The target is a DUF7742 domain-containing protein from Rhodobacterales: MRPVQLADLEIAARVVAAQPAPARRAMVKLLCDQADMADIYRLGCGLAHPKFGTGTLMSAAMKHPQPVKPATSEPAFLTSLALLCAHLGGITPVDM

The starting binder is a nanobody (VHH): EVQLVESGGGLVQAGGSLGLSCSASGLTSSSDPMGWYRQAPGKQREFVARIYSSGSTFYADTVKGRFTISRDNAKNTVYLQMNSLKPEDTAVYYCSSGSGYRGEYWGQGTLVTVSS

Predicted complex (target, then binder):
């Protein structure tokens, strides 16, 4: 997966927050896996992956339905952002 | 102190099969993808296969349909079953684990030689 920028985190966290709370950890993993597959695909052939984007977390997230934008202070968004950052930092859910 | 140890390399005739395994220890997260890369003499290291914690797999076009990656999450072990081997598959095969943001860990490699 390509280096994560702040805009990647915002877009991905909105997609994660749109999921029911029990499904959010799985969605975080899915978005990161799709971004990683797309990055490997791009490095191999020079093209964006047709399903998963360009290898950025934002481009993978944008392949999913975009929710109505919640406020950045919404608990669902902040929880989803925290899950995403924990996954990217290699912290297991048991330690949180 | 992540350690990745490959095994199963050796000499095999073209058209034959070989199974590789990689044991990982010291991993801080079981959610990292694991995979295989290979490097032939005088060439750049190239992607072979990758497996994600979801069970999803991804293959290089040059090995698709011939190679199968699998993972035992309980043992932190990844396997590469190589079938219909060709002389072009001759390389040092490296196990990998990691994420693009946290960095990647590499094994020491295991040599696979495919004779014509």
């Amino acid at each position: 997966m390509r280096p994560v920028q702040l805009a990647d985190l915002e877009i991905a966290a909105r997609v994660v927050a749109a999921q029911p709370a029990p499904a959010r950890r799985a969605m975080v993993k899915l978005l990161c896996d799709q971004a990683d597959m797309a990055d490997i695909y791009r490095l191999g052939c020079g093209l964006a992956h047709p399903k998963f984007g360009t290898g950025t977390l934002m481009s993978a997230a944008m392949k999913h339905p975009q929710p109505v934008k919640p406020a950045t202070s919404e608990p669902a968004f902040l929880t989803s952002l925290a899950l995403l950052c924990a996954h990217l930092g290699g912290i297991t859910p048991v330690d949180m | 102190e992540v350690q990745l140890v490959e095994s199963g390399g050796g000499l095999v005739q073209a058209g034959g099969s070989l199974g590789l395994s990689c044991s990982a220890s010291g991993l801080t997260s079981s959610s990292d993808p694991m995979g295989w890369y290979r490097q032939a003499p005088g060439k750049q290291r190239e992607f072979v296969a990758r497996i994600y914690s979801s069970g999803s797999t991804f293959y290089a076009d040059t090995v698709k349909g011939r190679f199968t990656i699998s993972r035992d999450n309980a043992k932190n072990t990844v396997y590469l079953q190589m079938n219909s081997l060709k002389p072009e598959d001759t390389a040092v095969y490296y196990c990998s684990s990691g994420s693009g943001y946290r960095g990647e860990y590499w094994g020491q490699g295991t040599l696979v030689t495919v004779s014509s």

Numbering is sequential along each chain and follows no antibody scheme. The site is mostly helical, with the target's acidic Asp33 and Asp36 beside a hydrophobic patch of Met37, Ile40 and Tyr41. From the binder's CDR2, Arg50 forms a salt bridge with Asp36, while Tyr52 lies against Asp33, Asp36 and Met37, hydrogen bonding to Asp36 and the Met37 backbone. Binder Phe58 covers the patch, joined at Ile40 by framework Phe47, and Arg102 of CDR3 reaches target residues Leu88 to Gly90.

Nothing here is measured in a lab: the structures are computed, and each effect is judged from the predicted interface. Every step starts from the best design so far, the incumbent.

## Step 1: Pro33, Arg50 and Tyr101

Basically, asparagine in place of Pro33 (CDR1), lysine in place of Arg50 and threonine in place of Tyr101 (CDR3) push predicted binding neither up nor down. The lysine keeps the salt bridge to target Asp36 and leans on Ile40, the asparagine hydrogen bonds to target Asp33, and the threonine meets target Met1. But the pose shifts and binder Arg102 stops packing against target Leu88, so gains and losses may cancel. The starting design stays.

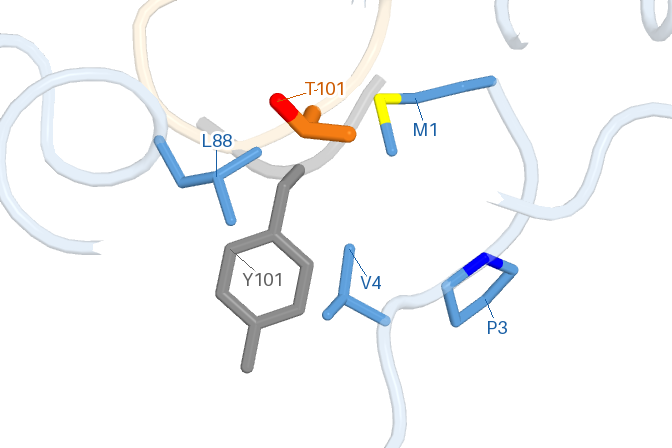
Threonine in place of Tyr101, with the old side chain gray, the new one orange, and target residues including Met1 and Leu88 blue. Only one of the repeated predictions is pictured each time, with dashes for its possible hydrogen bonds; only those that persist from model to model count as bonds in the text.

## Step 2: Ser29, Ser31 and Ser53

As a result of tyrosine in place of Ser29, aspartate in place of Ser31 (both CDR1) and aspartate in place of Ser53 (CDR2), predicted affinity increases. The serines only grazed the target. Now Tyr29 rests on target Gly90 and hydrogen bonds to its backbone. Target Lys29 gains packing and a backbone hydrogen bond from binder Asp31, plus a salt bridge from Asp53, although the latter sits near the like charge of target Asp33.

In CDR3, Tyr101 settles against target Cys32 and His87, and Arg102 moves onto His87 and off Gly90. The credit cannot be divided, and all three mutations go forward.

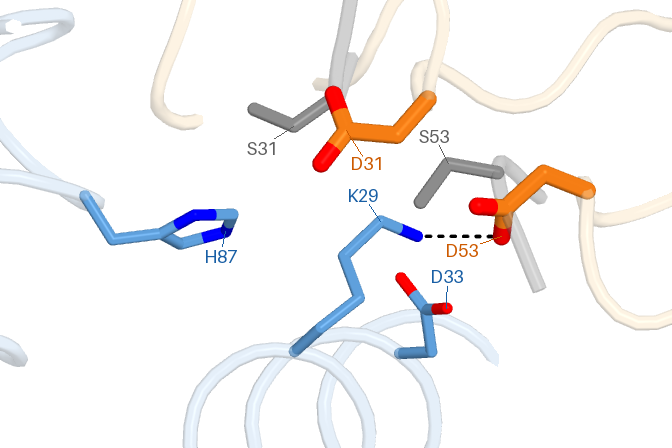
Aspartates in place of Ser31 and Ser53, with target Lys29, Asp33 and His87.

## Step 3: Asp31, Asp53 and Arg102

Tryptophan in place of Asp31, asparagine in place of Asp53 and phenylalanine in place of Arg102, compared with the incumbent, produce much looser predicted binding. No reliable pose emerges, so we can reason only from what is removed: the charge that paired with target Lys29 and the arginine that hydrogen bonded to target His87.

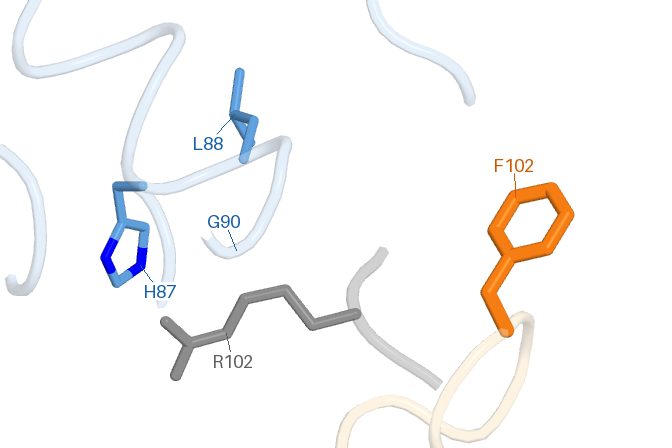
Phenylalanine in place of Arg102, laid onto the earlier pose beside target His87, Leu88 and Gly90.

## Step 4: Asp31, Tyr101 and Arg102

Tyrosine in place of Asp31, serine in place of Tyr101 and leucine in place of Arg102 push predicted binding sharply downward. The variant cannot be placed with confidence. Both original CDR3 residues packed against target His87 and hydrogen bonded to it, an arrangement that a short serine and a nonpolar leucine probably cannot reproduce.

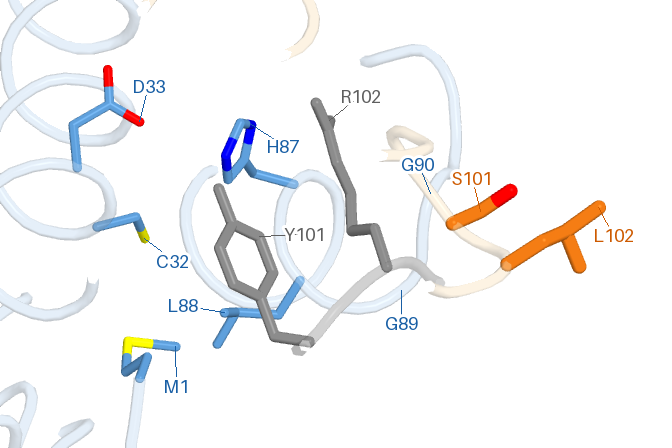
Serine in place of Tyr101 and leucine in place of Arg102, overlaid on the earlier pose near target Met1, His87 and Leu88.

## Step 5: Ser99

As a result of threonine in place of Ser99 in CDR3, modelled affinity increases. Either residue only brushes target Asp36, so the local contacts do not explain the gain. Binder Arg102 does regain its packing against target Gly90, and perhaps the branched threonine steadies the loop. Thr99 joins the incumbent.

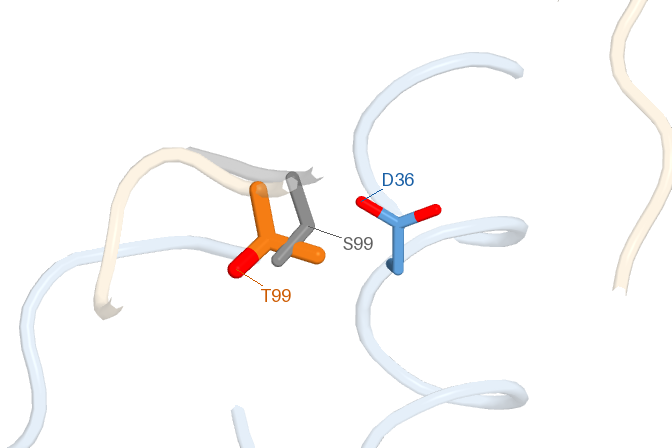
Threonine in place of Ser99, with target Asp36.

## Step 6: Tyr52, Phe58 and Tyr101

Set against the incumbent, arginine in place of Tyr52, tyrosine in place of Phe58 and glutamine in place of Tyr101 produce far looser computed binding. The pose is uncertain. Two parts of the site lose an aromatic partner at once, one around target Asp36 and Met37 and the other around Met1, His87 and Leu88, which may be too much for flexible polar side chains to make up.

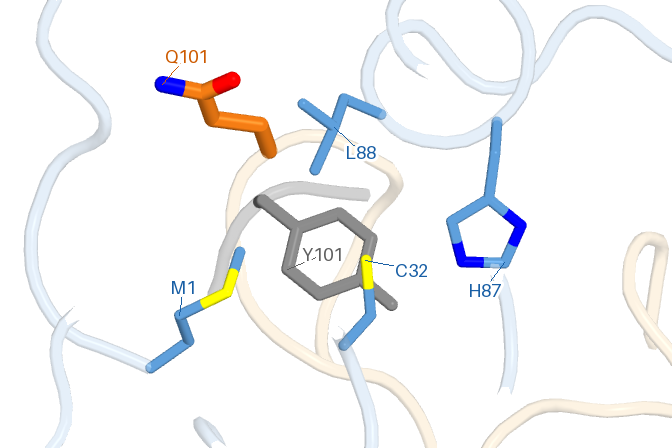
Glutamine in place of Tyr101, set on the earlier pose with target Met1, Cys32, His87 and Leu88.

## Step 7: Tyr52 and Tyr101

Basically, arginine in place of Tyr52 and proline in place of Tyr101 push expected binding a long way down. Arginine might look well suited to target Asp33 and Asp36, but it means giving up the tyrosine's ring and hydroxyl. Proline removes the other ring and may also bend CDR3. With no trustworthy pose, either could be responsible.

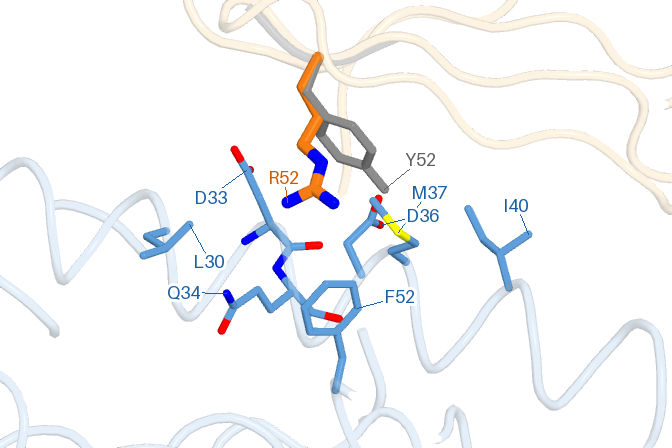
Arginine in place of Tyr52, laid onto the earlier pose near target Asp33, Asp36 and Met37.

## Step 8: Tyr29, Asp31 and Arg50

As a result of leucine in place of Tyr29, asparagine in place of Asp31 and histidine in place of Arg50, predicted affinity decreases steeply. No convincing complex forms in the model. Histidine is short and mostly neutral, so it probably cannot keep the salt bridge to target Asp36, and leucine has no hydroxyl to offer the backbone of target Gly90.

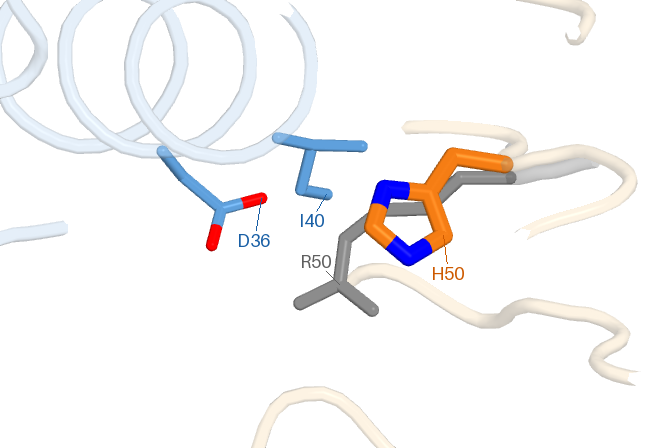
Histidine in place of Arg50, overlaid on the earlier pose with target Asp36 and Ile40.

## Step 9: Tyr29, Asp31 and Arg50 revisited

Glutamine in place of Tyr29, glycine in place of Asp31 and aspartate in place of Arg50 produce much looser modelled binding than the incumbent's. The binder adopts a different pose. Its Gly31 keeps the backbone hydrogen bond to target Lys29, but Gln29 finds no lasting partner and Asp50 hydrogen bonds to target His49. Repulsion from target Asp36, the arginine's old partner, plausibly contributes to the move.

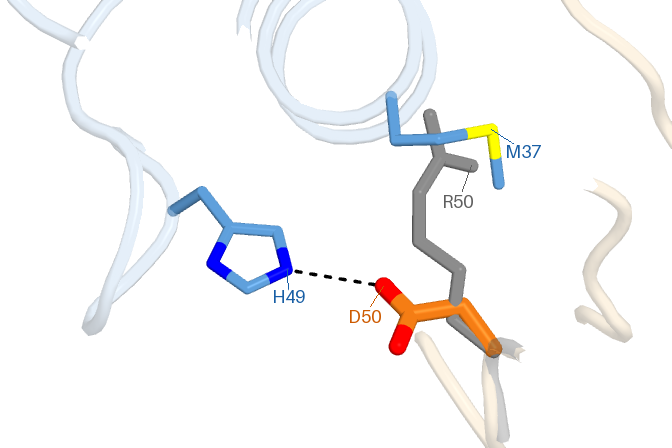
Aspartate in place of Arg50, with the old binder laid onto the new pose near target Met37 and His49.

## Step 10: Ser56 and Phe58

Alanine in place of Ser56 and leucine in place of Phe58, both in CDR2, push predicted binding upward. The alanine just reaches target Met37, where the serine had no consistent contact. The leucine keeps the phenylalanine's packing against target Met37 and Ile40 but lets go of Tyr41. A smaller aliphatic group may fit this patch more comfortably, though the contacts do not settle it and neither mutation is tested alone. Both are carried forward.

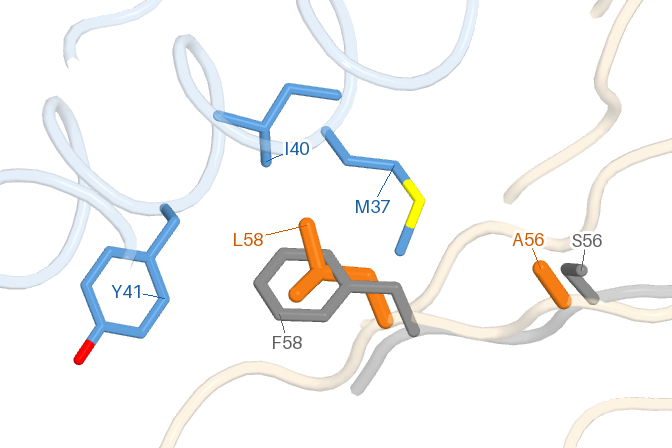
Leucine in place of Phe58 and alanine in place of Ser56, with target Met37, Ile40 and Tyr41.

## Step 11: Tyr29, Tyr52 and Arg102

As a result of serine in place of Tyr29, arginine in place of Tyr52 and serine in place of Arg102, computed affinity decreases greatly. All three loops change, and the binder's position becomes unclear. The serines are probably too short to cover target Gly90 and His87, while the ring that lay across target Asp33, Asp36 and Met37 is gone.

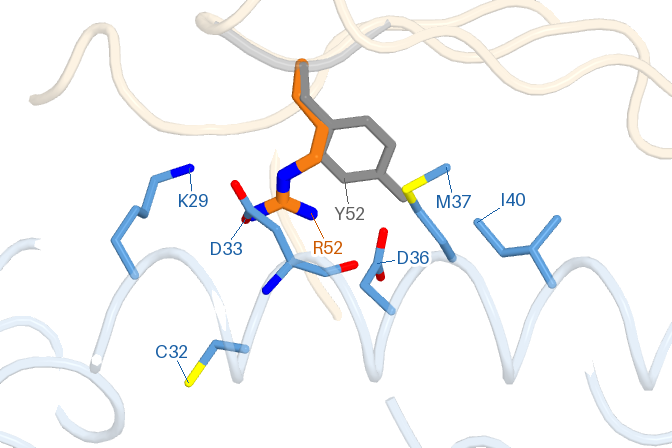
Arginine in place of Tyr52, set on the earlier pose among target Asp33, Asp36, Met37 and Ile40.

## Step 12: Tyr52, Thr99 and Tyr101

Phenylalanine in place of Tyr52, proline in place of Thr99 and leucine in place of Tyr101, compared with the incumbent, produce far looser predicted binding. There is no dependable pose to inspect. Hydrophobic bulk survives at 52 and 101, but without hydroxyls the hydrogen bonds to target Asp36, Met37 and His87 are presumably lost. The proline could equally be distorting CDR3.

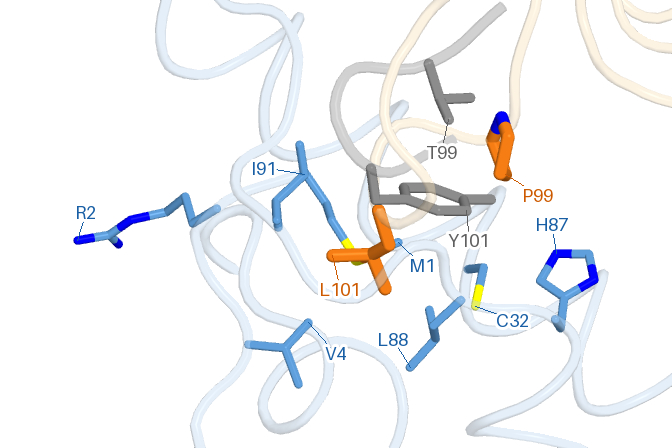
Leucine in place of Tyr101 and proline in place of Thr99, with target Met1, Cys32, His87 and Leu88.

## Step 13: Leu58, Tyr101 and Arg102

Basically, glutamate in place of Leu58, phenylalanine in place of Tyr101 and leucine in place of Arg102 push modelled binding steeply downward. The geometry is unresolved, but glutamate would bring a charge onto the target's hydrophobic Met37 and Ile40, and neither new CDR3 side chain can hydrogen bond to target His87.

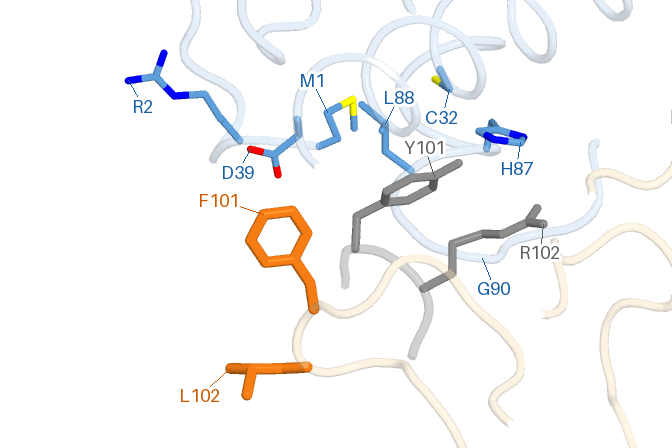
Phenylalanine in place of Tyr101 and leucine in place of Arg102, laid onto the earlier pose near target His87, Leu88 and Gly90.

## Step 14: Thr28

With isoleucine in place of Thr28 in CDR1, predicted affinity holds about level. Neither side chain makes a persistent contact with the target, so the added hydrophobic surface seems to have nothing to bury itself against. The incumbent keeps its threonine.

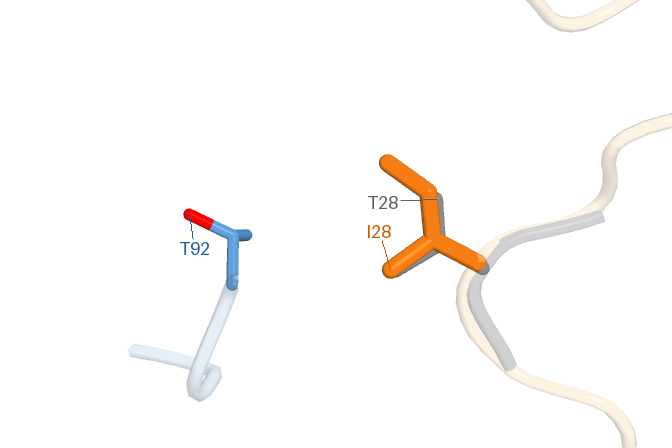
Isoleucine in place of Thr28, with target Thr92.

## Step 15: Pro33 and Arg50

Relative to the incumbent, tyrosine in place of Pro33 and asparagine in place of Arg50 produce much looser expected binding. No pose is assigned with confidence. Neutral asparagine cannot form the salt bridge to target Asp36, and a tyrosine may crowd a spot where proline only skimmed that same aspartate.

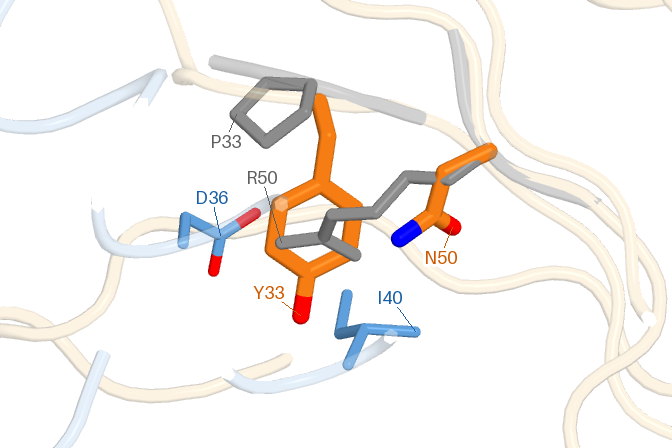
Asparagine in place of Arg50 and tyrosine in place of Pro33, overlaid on the earlier pose with target Asp36 and Ile40.

## Step 16: Tyr101

Threonine in place of Tyr101 pushes predicted binding downward. The tyrosine spanned target Met1, His87 and Leu88 and hydrogen bonded to His87. Threonine reaches only Leu88, packing against it and bonding to its backbone, which suggests that the ring's reach matters. The same mutation was part of an even trade in step 1, but there it had two companions and the tyrosine was hardly engaged. Tyr101 stays.

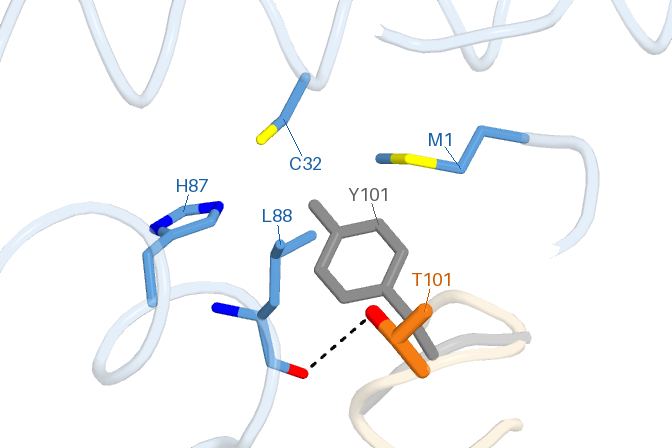
Threonine in place of Tyr101, with target Met1, Cys32, His87 and Leu88.

## Step 17: Thr57

With phenylalanine in place of Thr57 in CDR2, computed affinity roughly holds. The ring, like the threonine, only grazes target Met37. Binder Leu58 picks up contact with target Tyr41 to no evident benefit, and the mutation is not kept.

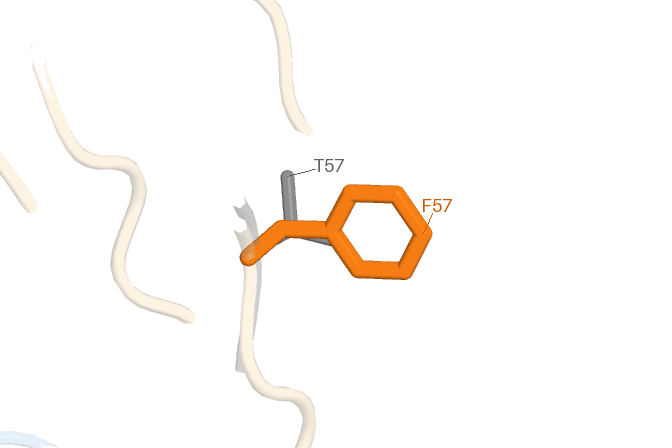
Phenylalanine in place of Thr57, with no target residue near enough to draw.

## Step 18: Arg50 and Leu58

Tryptophan in place of both Arg50 and Leu58, compared with the incumbent, produces far looser predicted binding. The variant has no reliable placement. It gives up the charge facing target Asp36, and since both original residues touched target Ile40, two indoles may be competing for the same space.

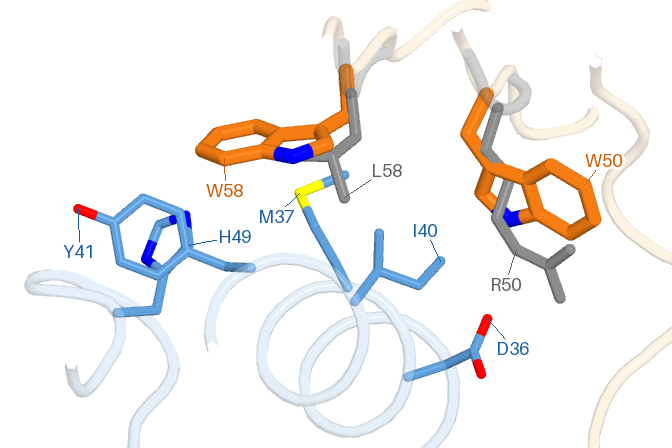
Tryptophans in place of Arg50 and Leu58, with target Asp36, Met37, Ile40 and Tyr41.

## What this target wants

The best design is the incumbent from step 10, which carries Tyr29, Asp31, Asp53, Ala56, Leu58 and Thr99. Its interface is confidently modelled, and it is predicted to bind far better than the start.

Its sequence is: EVQLVESGGGLVQAGGSLGLSCSASGLTYSDDPMGWYRQAPGKQREFVARIYDSGATLYADTVKGRFTISRDNAKNTVYLQMNSLKPEDTAVYYCSSGTGYRGEYWGQGTLVTVSS

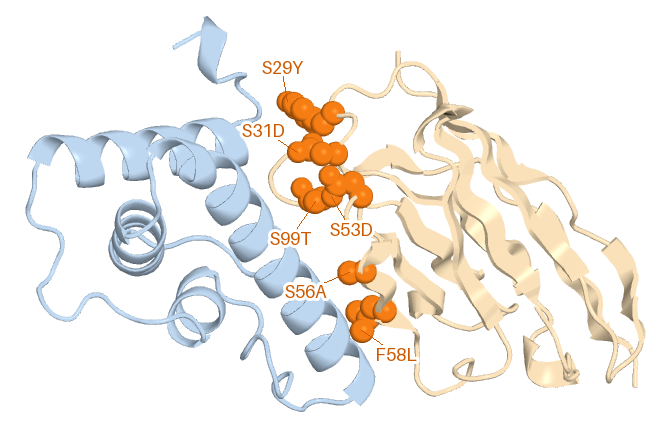
The whole final complex, with the target pale blue, the binder pale orange and the side chains that differ from the start as orange spheres.

Along the target's Asp33 to Ile40 stretch, the predictions favor a long positive side chain at binder position 50 to pair with Asp36, a tyrosine at 52 for packing and hydrogen bonds, and hydrophobic residues at 47 and 58. Arginine serves at 50, with lysine tolerated in one combination, and leucine is large enough at 58.

Around target His87 and Gly90, they favor tyrosine at binder position 101, arginine at 102 and tyrosine at 29. Aspartates at 31 and 53 engage target Lys29, and threonine at 99 helps despite making little contact. Only the preferences at 99 and 101 rest on single mutations; the others are inferred from contacts and grouped changes.

The predictions argue against combinations that remove the positive charge at 50, replace the binder's Tyr52 or Arg102, or put an acid or a very bulky ring at 58, and against shortening Tyr101 once it is engaged. Extra hydrophobic bulk at the peripheral positions 28 and 57 brings no predicted gain.